Scientist: The target is PTS glucose transporter subunit IIA from Chloroflexota, or possibly one domain of it: MSAPVTILAPFAGRVVAFADLPDPVFAQGIMGDGVALDPEAVANVTALAPCDGSVAKVFPGGHGIAIESSAGPILLHLGLDTVALKGVGLKALVGDGDQIAAGQPLVELAASSIRAGGTSLLTPIVAIGGQRVEHLATAGTQVRAGDPLMVVHPA

The starting design is a 68-residue minibinder: MRRFRRQFRRFLEYLRELFGDEVDEFIDDGDFDSLMDFLRDNPERMDYDFYFVAELFFIRFPRLRLFR

A model of the two together, with the target as the first chain:
């Protein structure tokens, strides 16, 4: 039985609209609609599960977590071009098939080291199953971990 | 399904923009097995995000393989 899901901030940061992202794959909605978050400038970030569900896939290196939610698939994509890190500075805390609850730690990021290497930590959270997104957080504002960002409605 | 099918088509068109004739025939012919092999086996490993997104499309909605 499908049902809408509220997507919660995985960490504290500034809300960024997809249209303002420098990466056209996300900005143009190629993978789906969503919202992004620019984490606070702290040394280390723990990215928390933005919703209940199960882990459909942990991308190699841990920069992406695909979650099967009550509203279908959600992608938590930690940073931009972070596939190039090959896991350096990222530590996935979950594996494929794991059940997860909102607020559960998913990935530890050595955020200051990643930024020092020139890699953006702008983090898109994408409804990748063609779902409709209802935005709750206002672009440009600061949020805390666990604050509601958007509601994803099943396709 | 209509929104999801549209999203999938947009994804395929973006792959054409990125890779051109390396993927055009696969997409035109609906040879998505070869497309997936290309994405997985591309020596430029930064294409792995596209591979895993494509895999999620096909795992989640296996009827997409019948769309040609």
């Amino acid at each position: 039985m499908s049902a809408p899901v509220t997507i919660l901030a995985p960490f504290a940061g500034r809300v960024v609209a997809f249209a303002d992202l420098p990466d056209p794959v996300f900005a143009q909605g190629i993978m789906g609609d969503g919202v992004a978050l620019d984490p606070e400038a702290v040394a280390n970030v723990t990215a928390l599960a933005p919703c209940d569900g199960s882990v459909a896939k942990v991308f190699p290196g841990g920069h992406g977590i695909a979650i099967e939610s009550s509203a279908g698939p959600i992608l938590l994509h930690l940073g931009l071009d972070t596939v190039a890190l090959k896991g350096v500075g990222l530590k996935a805390l979950v594996g494929d098939g794991d059940q997860i609850a909102a607020g559960q730690p998913l990935v530890e990021l050595a955020a200051s080291s990643i930024r020092a290497g020139g890699t953006s930590l702008l983090t898109p959270i994408v409804a990748i199953g063609g779902q409709r997104v209802e935005h709750l957080a206002t672009a440009g504002t600061q949020v805390r971990a666990g604050d509601p960002l958007m509601v994803v409605h099943p396709a | 399904m209509r929104r999801f099918r549209r999203q999938f088509r947009r994804f395929l068109e973006y792959l054409r923009e990125l890779f051109g004739d390396e993927v055009d025939e696969f997409i035109d012919d609906g040879d998505f097995d070869s497309l997936m092999d290309f994405l997985r086996d591309n020596p430029e490993r930064m294409d792995y995000d596209f591979y895993f997104v494509a895999e999620l499309f096909f795992i989640r909605f296996p009827r997409l393989r019948l769309f040609r």

Where do they meet?

Colleague: The target offers nonpolar side chains at Val25, Ile30, Met31, Phe59 and Ile128, along with accessible loop backbone. Binder helix 1 lies along the target's Gln28 to Met31. From helix 4, Asp49 hydrogen-bonds to the target's His63 and His77, and Arg60 forms a salt bridge with its Glu68. All structures and binding changes here are predictions, not measurements.

Scientist: With that design as the baseline, what does a trial of methionine in place of Phe11 and leucine in place of Val53 do?

Colleague: The original residues rest on the target's Ile30 and Met31, respectively. The pair is computed to be neutral, so the baseline stands. Met11 adds the target's Met31 and Leu53 its Phe59, but the binder shifts and Phe50 leaves target Val25. Gains and losses may cancel.

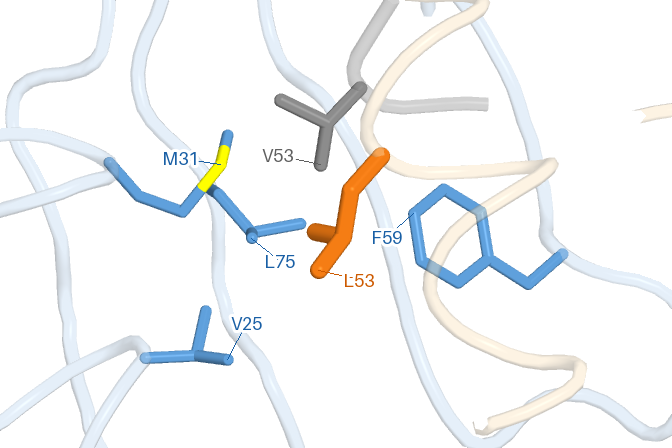
Leucine in place of Val53, with the old side chain gray, the new one orange, and target Val25, Met31, Phe59 and Leu75 blue. Only one of the repeated predictions is pictured each time, with dashes for its possible hydrogen bonds; the text follows the consensus of the predictions, so the two can differ.

Scientist: What about phenylalanine in place of Gln7 and glutamine in place of Arg45?

Colleague: Gln7 hydrogen-bonds to the target's backbone at Gly29 and Ile30 and touches its Met31; loop residue Arg45 has no lasting contact. Binding is expected to stay about level, and neither is kept. Phe7 lies against target Ile30, Met31, Gly32 and Gly130, so packing may compensate for the lost hydrogen bonds.

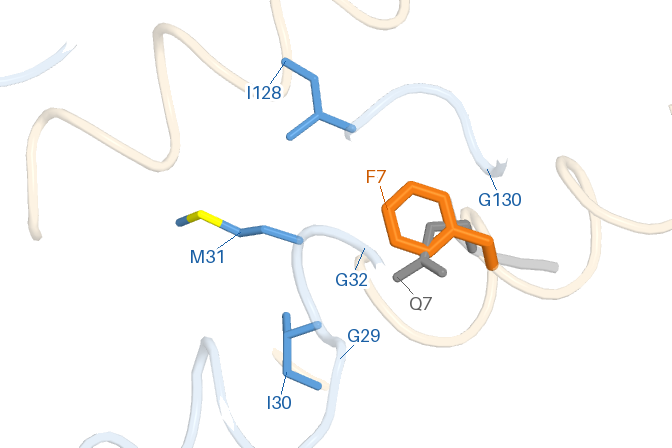
Phenylalanine in place of Gln7, with target Ile30, Met31, Gly32 and Gly130.

Scientist: And tyrosine in place of Phe11, with arginine in place of Val53?

Colleague: These again replace the contacts with target Ile30 and Met31. The combination is expected to hurt, and no reliable bound arrangement emerges. Burying arginine's charge against methionine could be costly, though tyrosine may contribute.

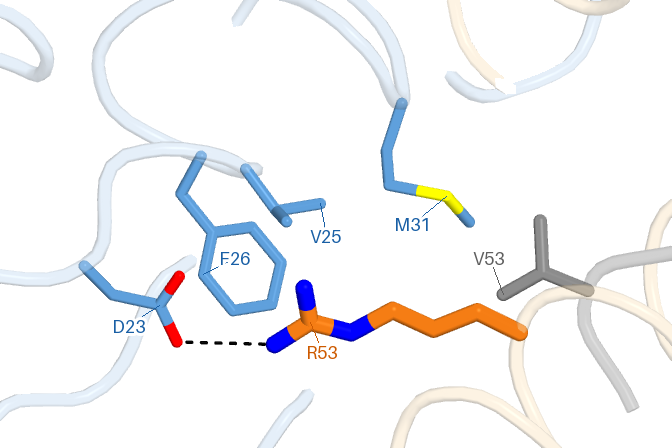
Arginine in place of Val53, with target Asp23, Val25, Phe26 and Met31.

Scientist: How does lysine in place of Gln7 fare?

Colleague: It replaces the amide bonded to the target's Gly29 and Ile30 backbone, and is computed to be unfavorable. The binder's placement becomes uncertain. Since phenylalanine is tolerated here, charge seems a likelier problem than the loss of those bonds.

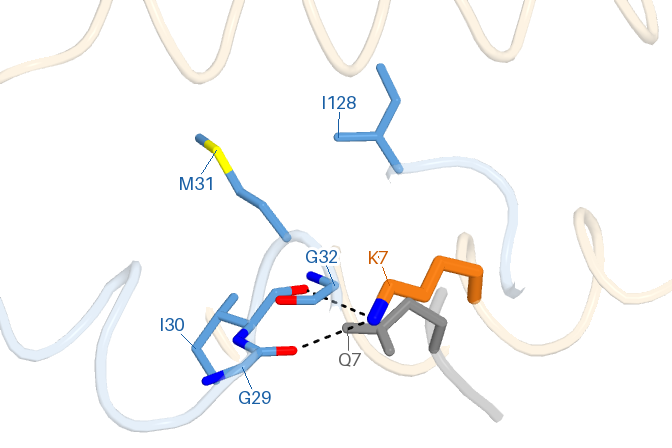
Lysine in place of Gln7, with target Gly29, Ile30 and Met31.

Scientist: What follows from serine in place of Met1 and tyrosine in place of Phe57?

Colleague: Met1 has no stable partner, and Phe57 on helix 4 grazes target Ile128. Together the mutations are expected to help, and both enter the baseline. Tyr57 packs against that isoleucine and hydrogen-bonds to its backbone, while Ser1 brushes target Ala155. Gln7 moves its backbone bonds to target Met31 and Ile128. The tyrosine hydroxyl plausibly anchors the ring, although its effect is not isolated.

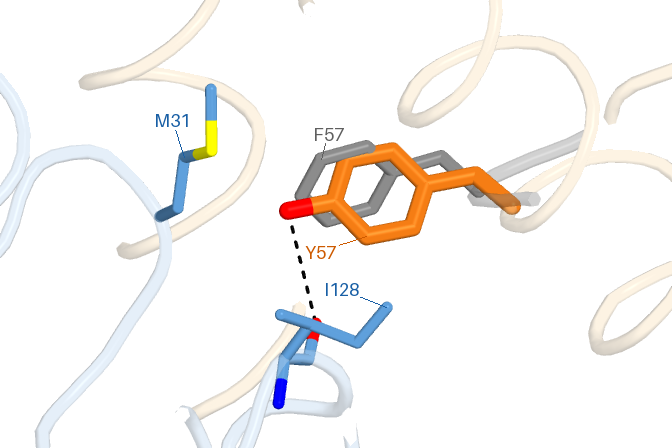
Tyrosine in place of Phe57, with target Met31 and Ile128.

Scientist: Suppose we have leucine in place of Tyr14 and tryptophan in place of Glu44?

Colleague: Tyr14 on helix 1 covers target Val25 and Ile30, while Glu44 sits in a loop without steady contact. This trial is computed to be unfavorable, with no dependable pose. Leucine may cover that patch less well, but either mutation could be responsible.

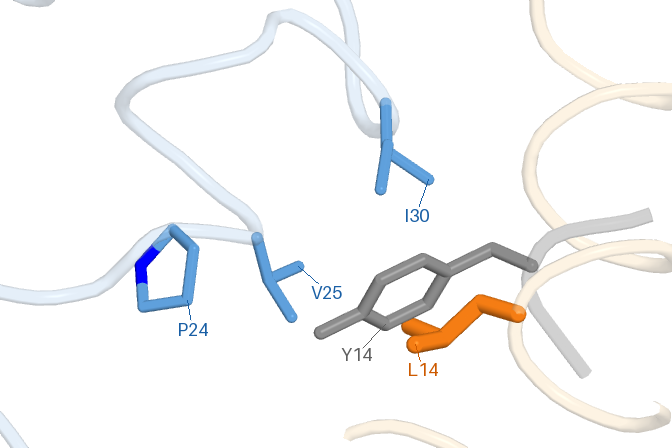
Leucine in place of Tyr14, with target Pro24, Val25 and Ile30.

Scientist: What of alanine in place of Glu55 and glutamate in place of Arg60?

Colleague: Glu55 just reaches target Lys57, and Arg60 pairs with target Glu68. Changing both is expected to hurt. Neither new residue holds a contact, and the binder shifts. A likely cost is trading a salt bridge for an acid that the target's glutamate would repel.

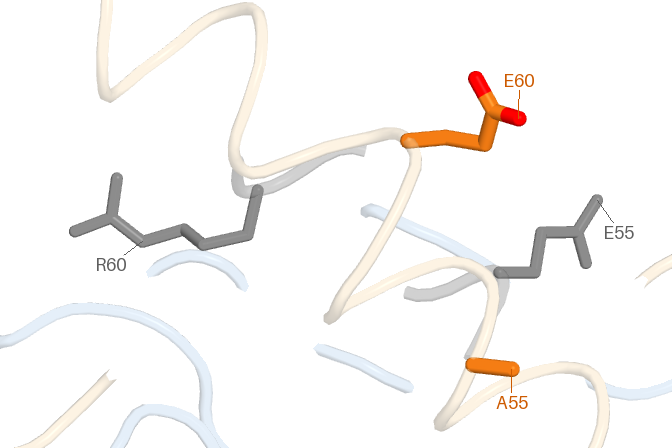
Glutamate in place of Arg60 and alanine in place of Glu55, with the old binder overlaid on the new pose and no target residue near enough to draw.

Scientist: And glutamate in place of Phe11, with phenylalanine in place of Tyr57?

Colleague: Phe11 now lightly touches target Ile30, and Tyr57 bonds to the backbone of target Ile128. The result is computed to be strongly unfavorable, and the pose is unresolved. Removing the hydroxyl rules out that bond, and a charge beside isoleucine probably adds a penalty.

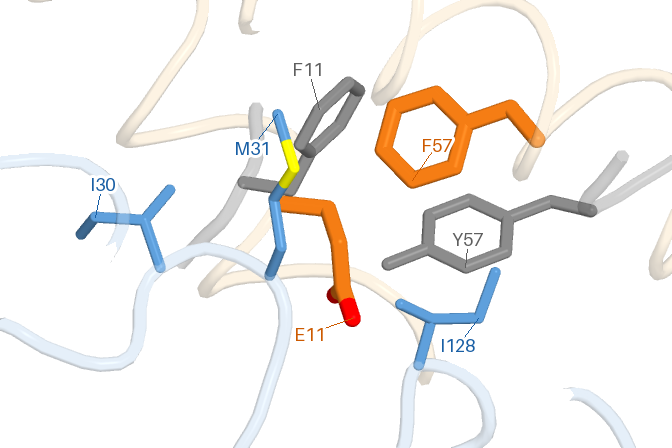
Phenylalanine in place of Tyr57 and glutamate in place of Phe11, overlaid on the earlier pose with target Ile30, Met31 and Ile128.

Scientist: What happens with alanine in place of Tyr48 and leucine in place of Phe50?

Colleague: On helix 4, Tyr48 skims target Pro60 and Val83, and Phe50 sits against target Val25 and Met31. These mutations are expected to help, and both are carried forward. Ala48 settles onto target Val83, while Leu50 only grazes the phenylalanine's partners. Smaller side chains may seat the helix better, but the contacts give no clear explanation. Binder Asp47 also comes near target Asp23.

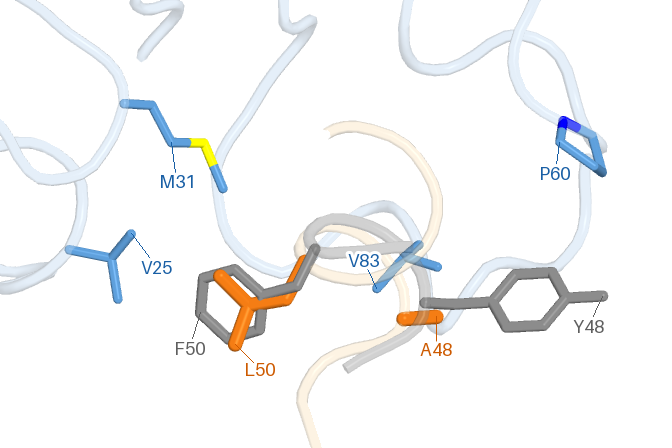
Alanine in place of Tyr48 and leucine in place of Phe50, with target Val25, Met31, Pro60 and Val83.

Scientist: How about leucine in place of Arg10 and methionine in place of Leu66?

Colleague: Arg10 leans on target Ile30; Leu66 on helix 5 has no regular contact. The pair is computed to be unfavorable. Leu10 keeps the same partner and Met66 gains none, so the cause is unclear, though Arg3 loses a backbone bond to target Gly130.

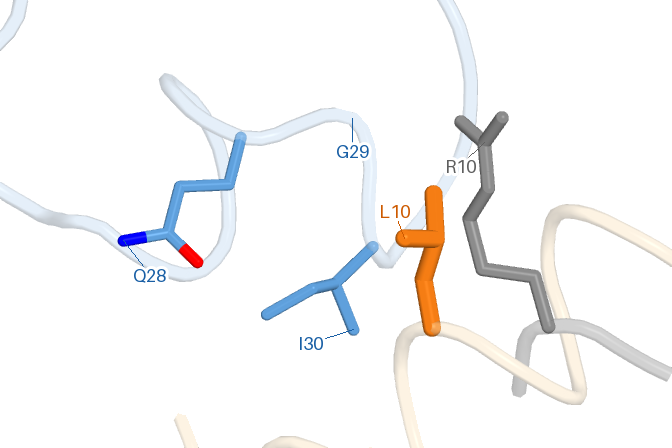
Leucine in place of Arg10, with target Gln28, Gly29 and Ile30.

Scientist: And lysine in place of Ile59, with asparagine in place of Phe67?

Colleague: Neither Ile59 on helix 4 nor Phe67 in the tail steadily touches the target. Predicted binding is essentially unchanged, and the baseline stays. The replacements also lack contacts, which probably explains the tolerance.

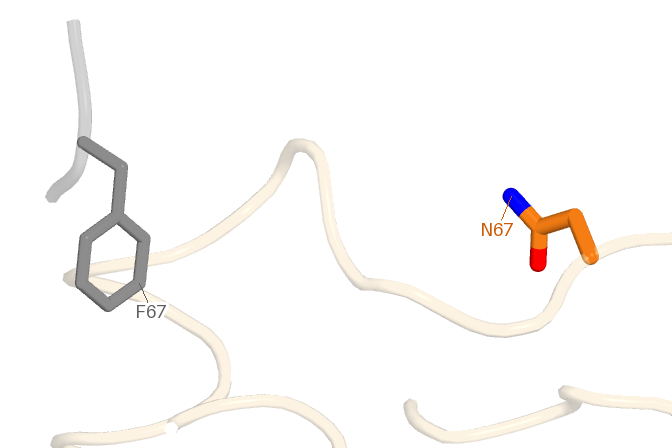
Asparagine in place of Phe67, with the old binder overlaid on the new pose and no target residue near enough to draw.

Scientist: What does glutamate in place of Gln7 do alongside tyrosine in place of Phe67?

Colleague: In this baseline, Gln7 bonds to the target's Gly29 and Ile30 backbone and touches its Gly130; Phe67 has no steady partner. This is expected to hurt badly, leaving no trustworthy pose. Glutamate cannot donate hydrogen bonds to backbone carbonyls and is costly to bury, making it the likelier cause.

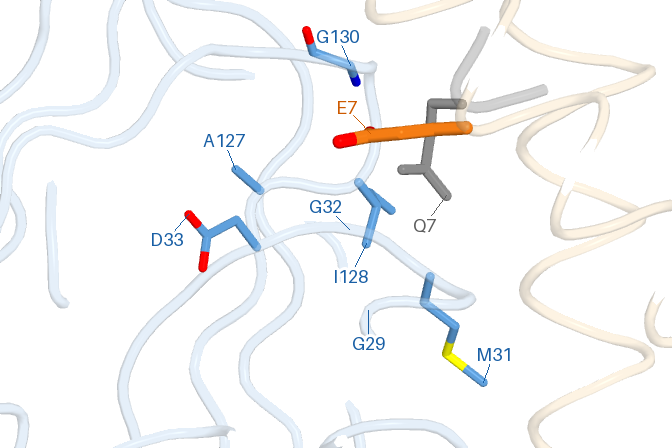
Glutamate in place of Gln7, with target Gly29, Met31, Ile128 and Gly130.

Scientist: What about histidine in place of Asp47?

Colleague: Asp47, in the loop before helix 4, lies near the target's acidic Asp23 and Asp81. The mutation is computed to be strongly favorable and joins the baseline. His47 hydrogen-bonds to target Asp23 and packs against target Val25. This single change apparently turns repulsion into both polar and nonpolar contact.

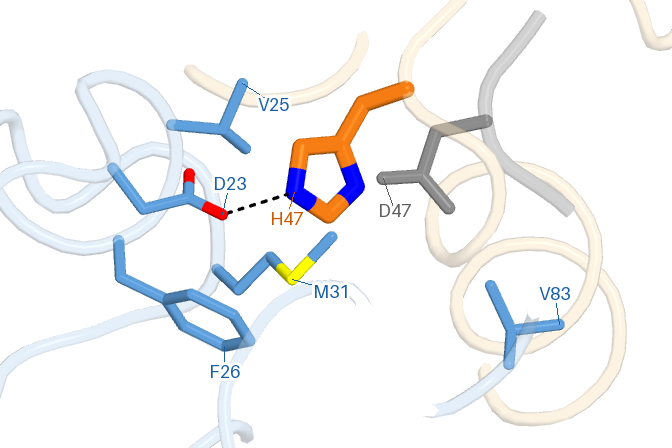
Histidine in place of Asp47, with target Asp23, Val25 and Phe26.

Scientist: How do lysine in place of Tyr14 and glutamate in place of Phe52 fare?

Colleague: Tyr14 covers target Val25 and Ile30, and Phe52 meets target Phe59, Pro60 and His63. Replacing them is expected to hurt. Glu52 hydrogen-bonds to target His63 and His77 but leaves its Pro60, and Lys14 scarcely reaches target Gln28 and Ile30. The new bonds seem not to repay the lost aromatic packing.

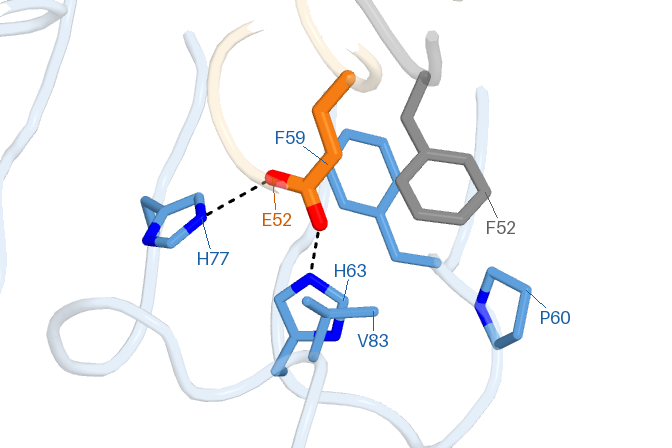
Glutamate in place of Phe52, with target Phe59, Pro60, His63 and His77.

Scientist: And glutamate in place of Gln7 by itself?

Colleague: Gln7 now bonds to the target's Ile30 backbone and lies against its Gly129 and Gly130. The change is computed to be highly unfavorable. Glu7 retains only the contact with target Gly130. As with lysine, the inference is that charge is poorly accommodated between these target loops.

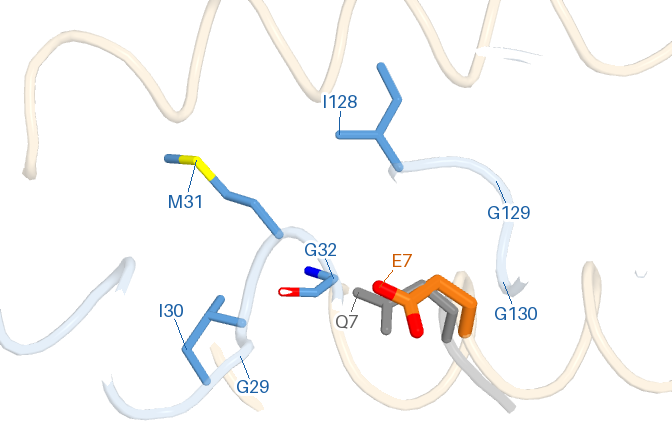
Glutamate in place of Gln7, with target Ile30, Gly129 and Gly130.

Scientist: What comes of isoleucine in place of Leu56 and tryptophan in place of Tyr57?

Colleague: Leu56 touches target Lys57, Phe59 and Ala66, while binder Tyr57 bonds to the backbone of target Ile128. The pair is expected to help and becomes part of the baseline. Ile56 trades target Ala66 for Ile128. Trp57 keeps the backbone bond and adds target Met31. An indole offers a donor on a broader ring, which may suit this spot, though either mutation could supply the gain.

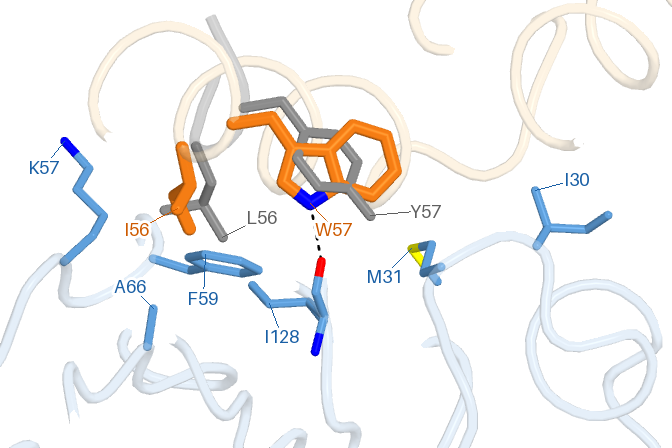
Isoleucine in place of Leu56 and tryptophan in place of Tyr57, with target Met31, Lys57, Phe59, Ala66 and Ile128.

Scientist: And valine in place of Phe11?

Colleague: Phe11 makes only glancing contact with target Ile30. Valine is computed to be unfavorable. It packs against that isoleucine, yet Tyr14 and Leu50 both lose target Val25, and Phe4 loses target Gly130. A larger side chain may be needed to support its neighbors.

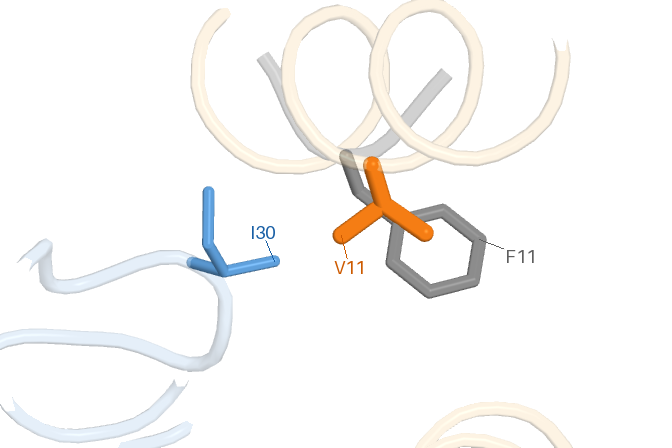
Valine in place of Phe11, with target Ile30.

Scientist: Which design comes out best overall?

Colleague: The one carrying Ser1, His47, Ala48, Leu50, Ile56 and Trp57, which together are expected to help greatly relative to the start: SRRFRRQFRRFLEYLRELFGDEVDEFIDDGDFDSLMDFLRDNPERMHADLYFVAEIWFIRFPRLRLFR

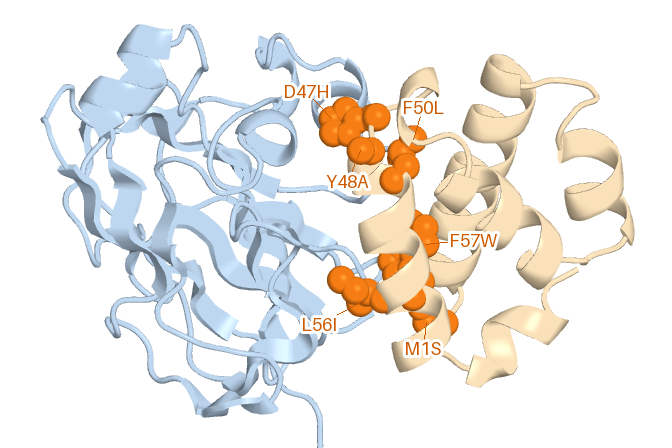
The whole final complex, with the target pale blue, the binder pale orange and side chains that differ from the start as orange spheres.

Scientist: So what does this target want from a binder?

Colleague: The predictions favor nonpolar packing with well-placed hydrogen bonds. The clearest single gain is histidine at binder position 47, beside target Asp23 and Val25. Position 7 suits an uncharged residue, such as glutamine bonding to loop backbone. Position 57 appears to suit an aromatic donor for the backbone of target Ile128, and 48 and 50 smaller nonpolar residues, though that evidence comes from paired mutations.

Binder Tyr14, Phe52, Val53 and Ile56 cover the nonpolar surface, with bulky Phe11 probably supporting the fit. Arg60 supplies a positive partner for target Glu68. Asp49 bonds to target His63 and His77, although no trial varies it.

The predictions argue against either charge at binder position 7, aspartate at 47 and valine at 11. Less directly, they discourage charge at 11 or 53, an acid at 60, and giving up the rings at 14 and 52.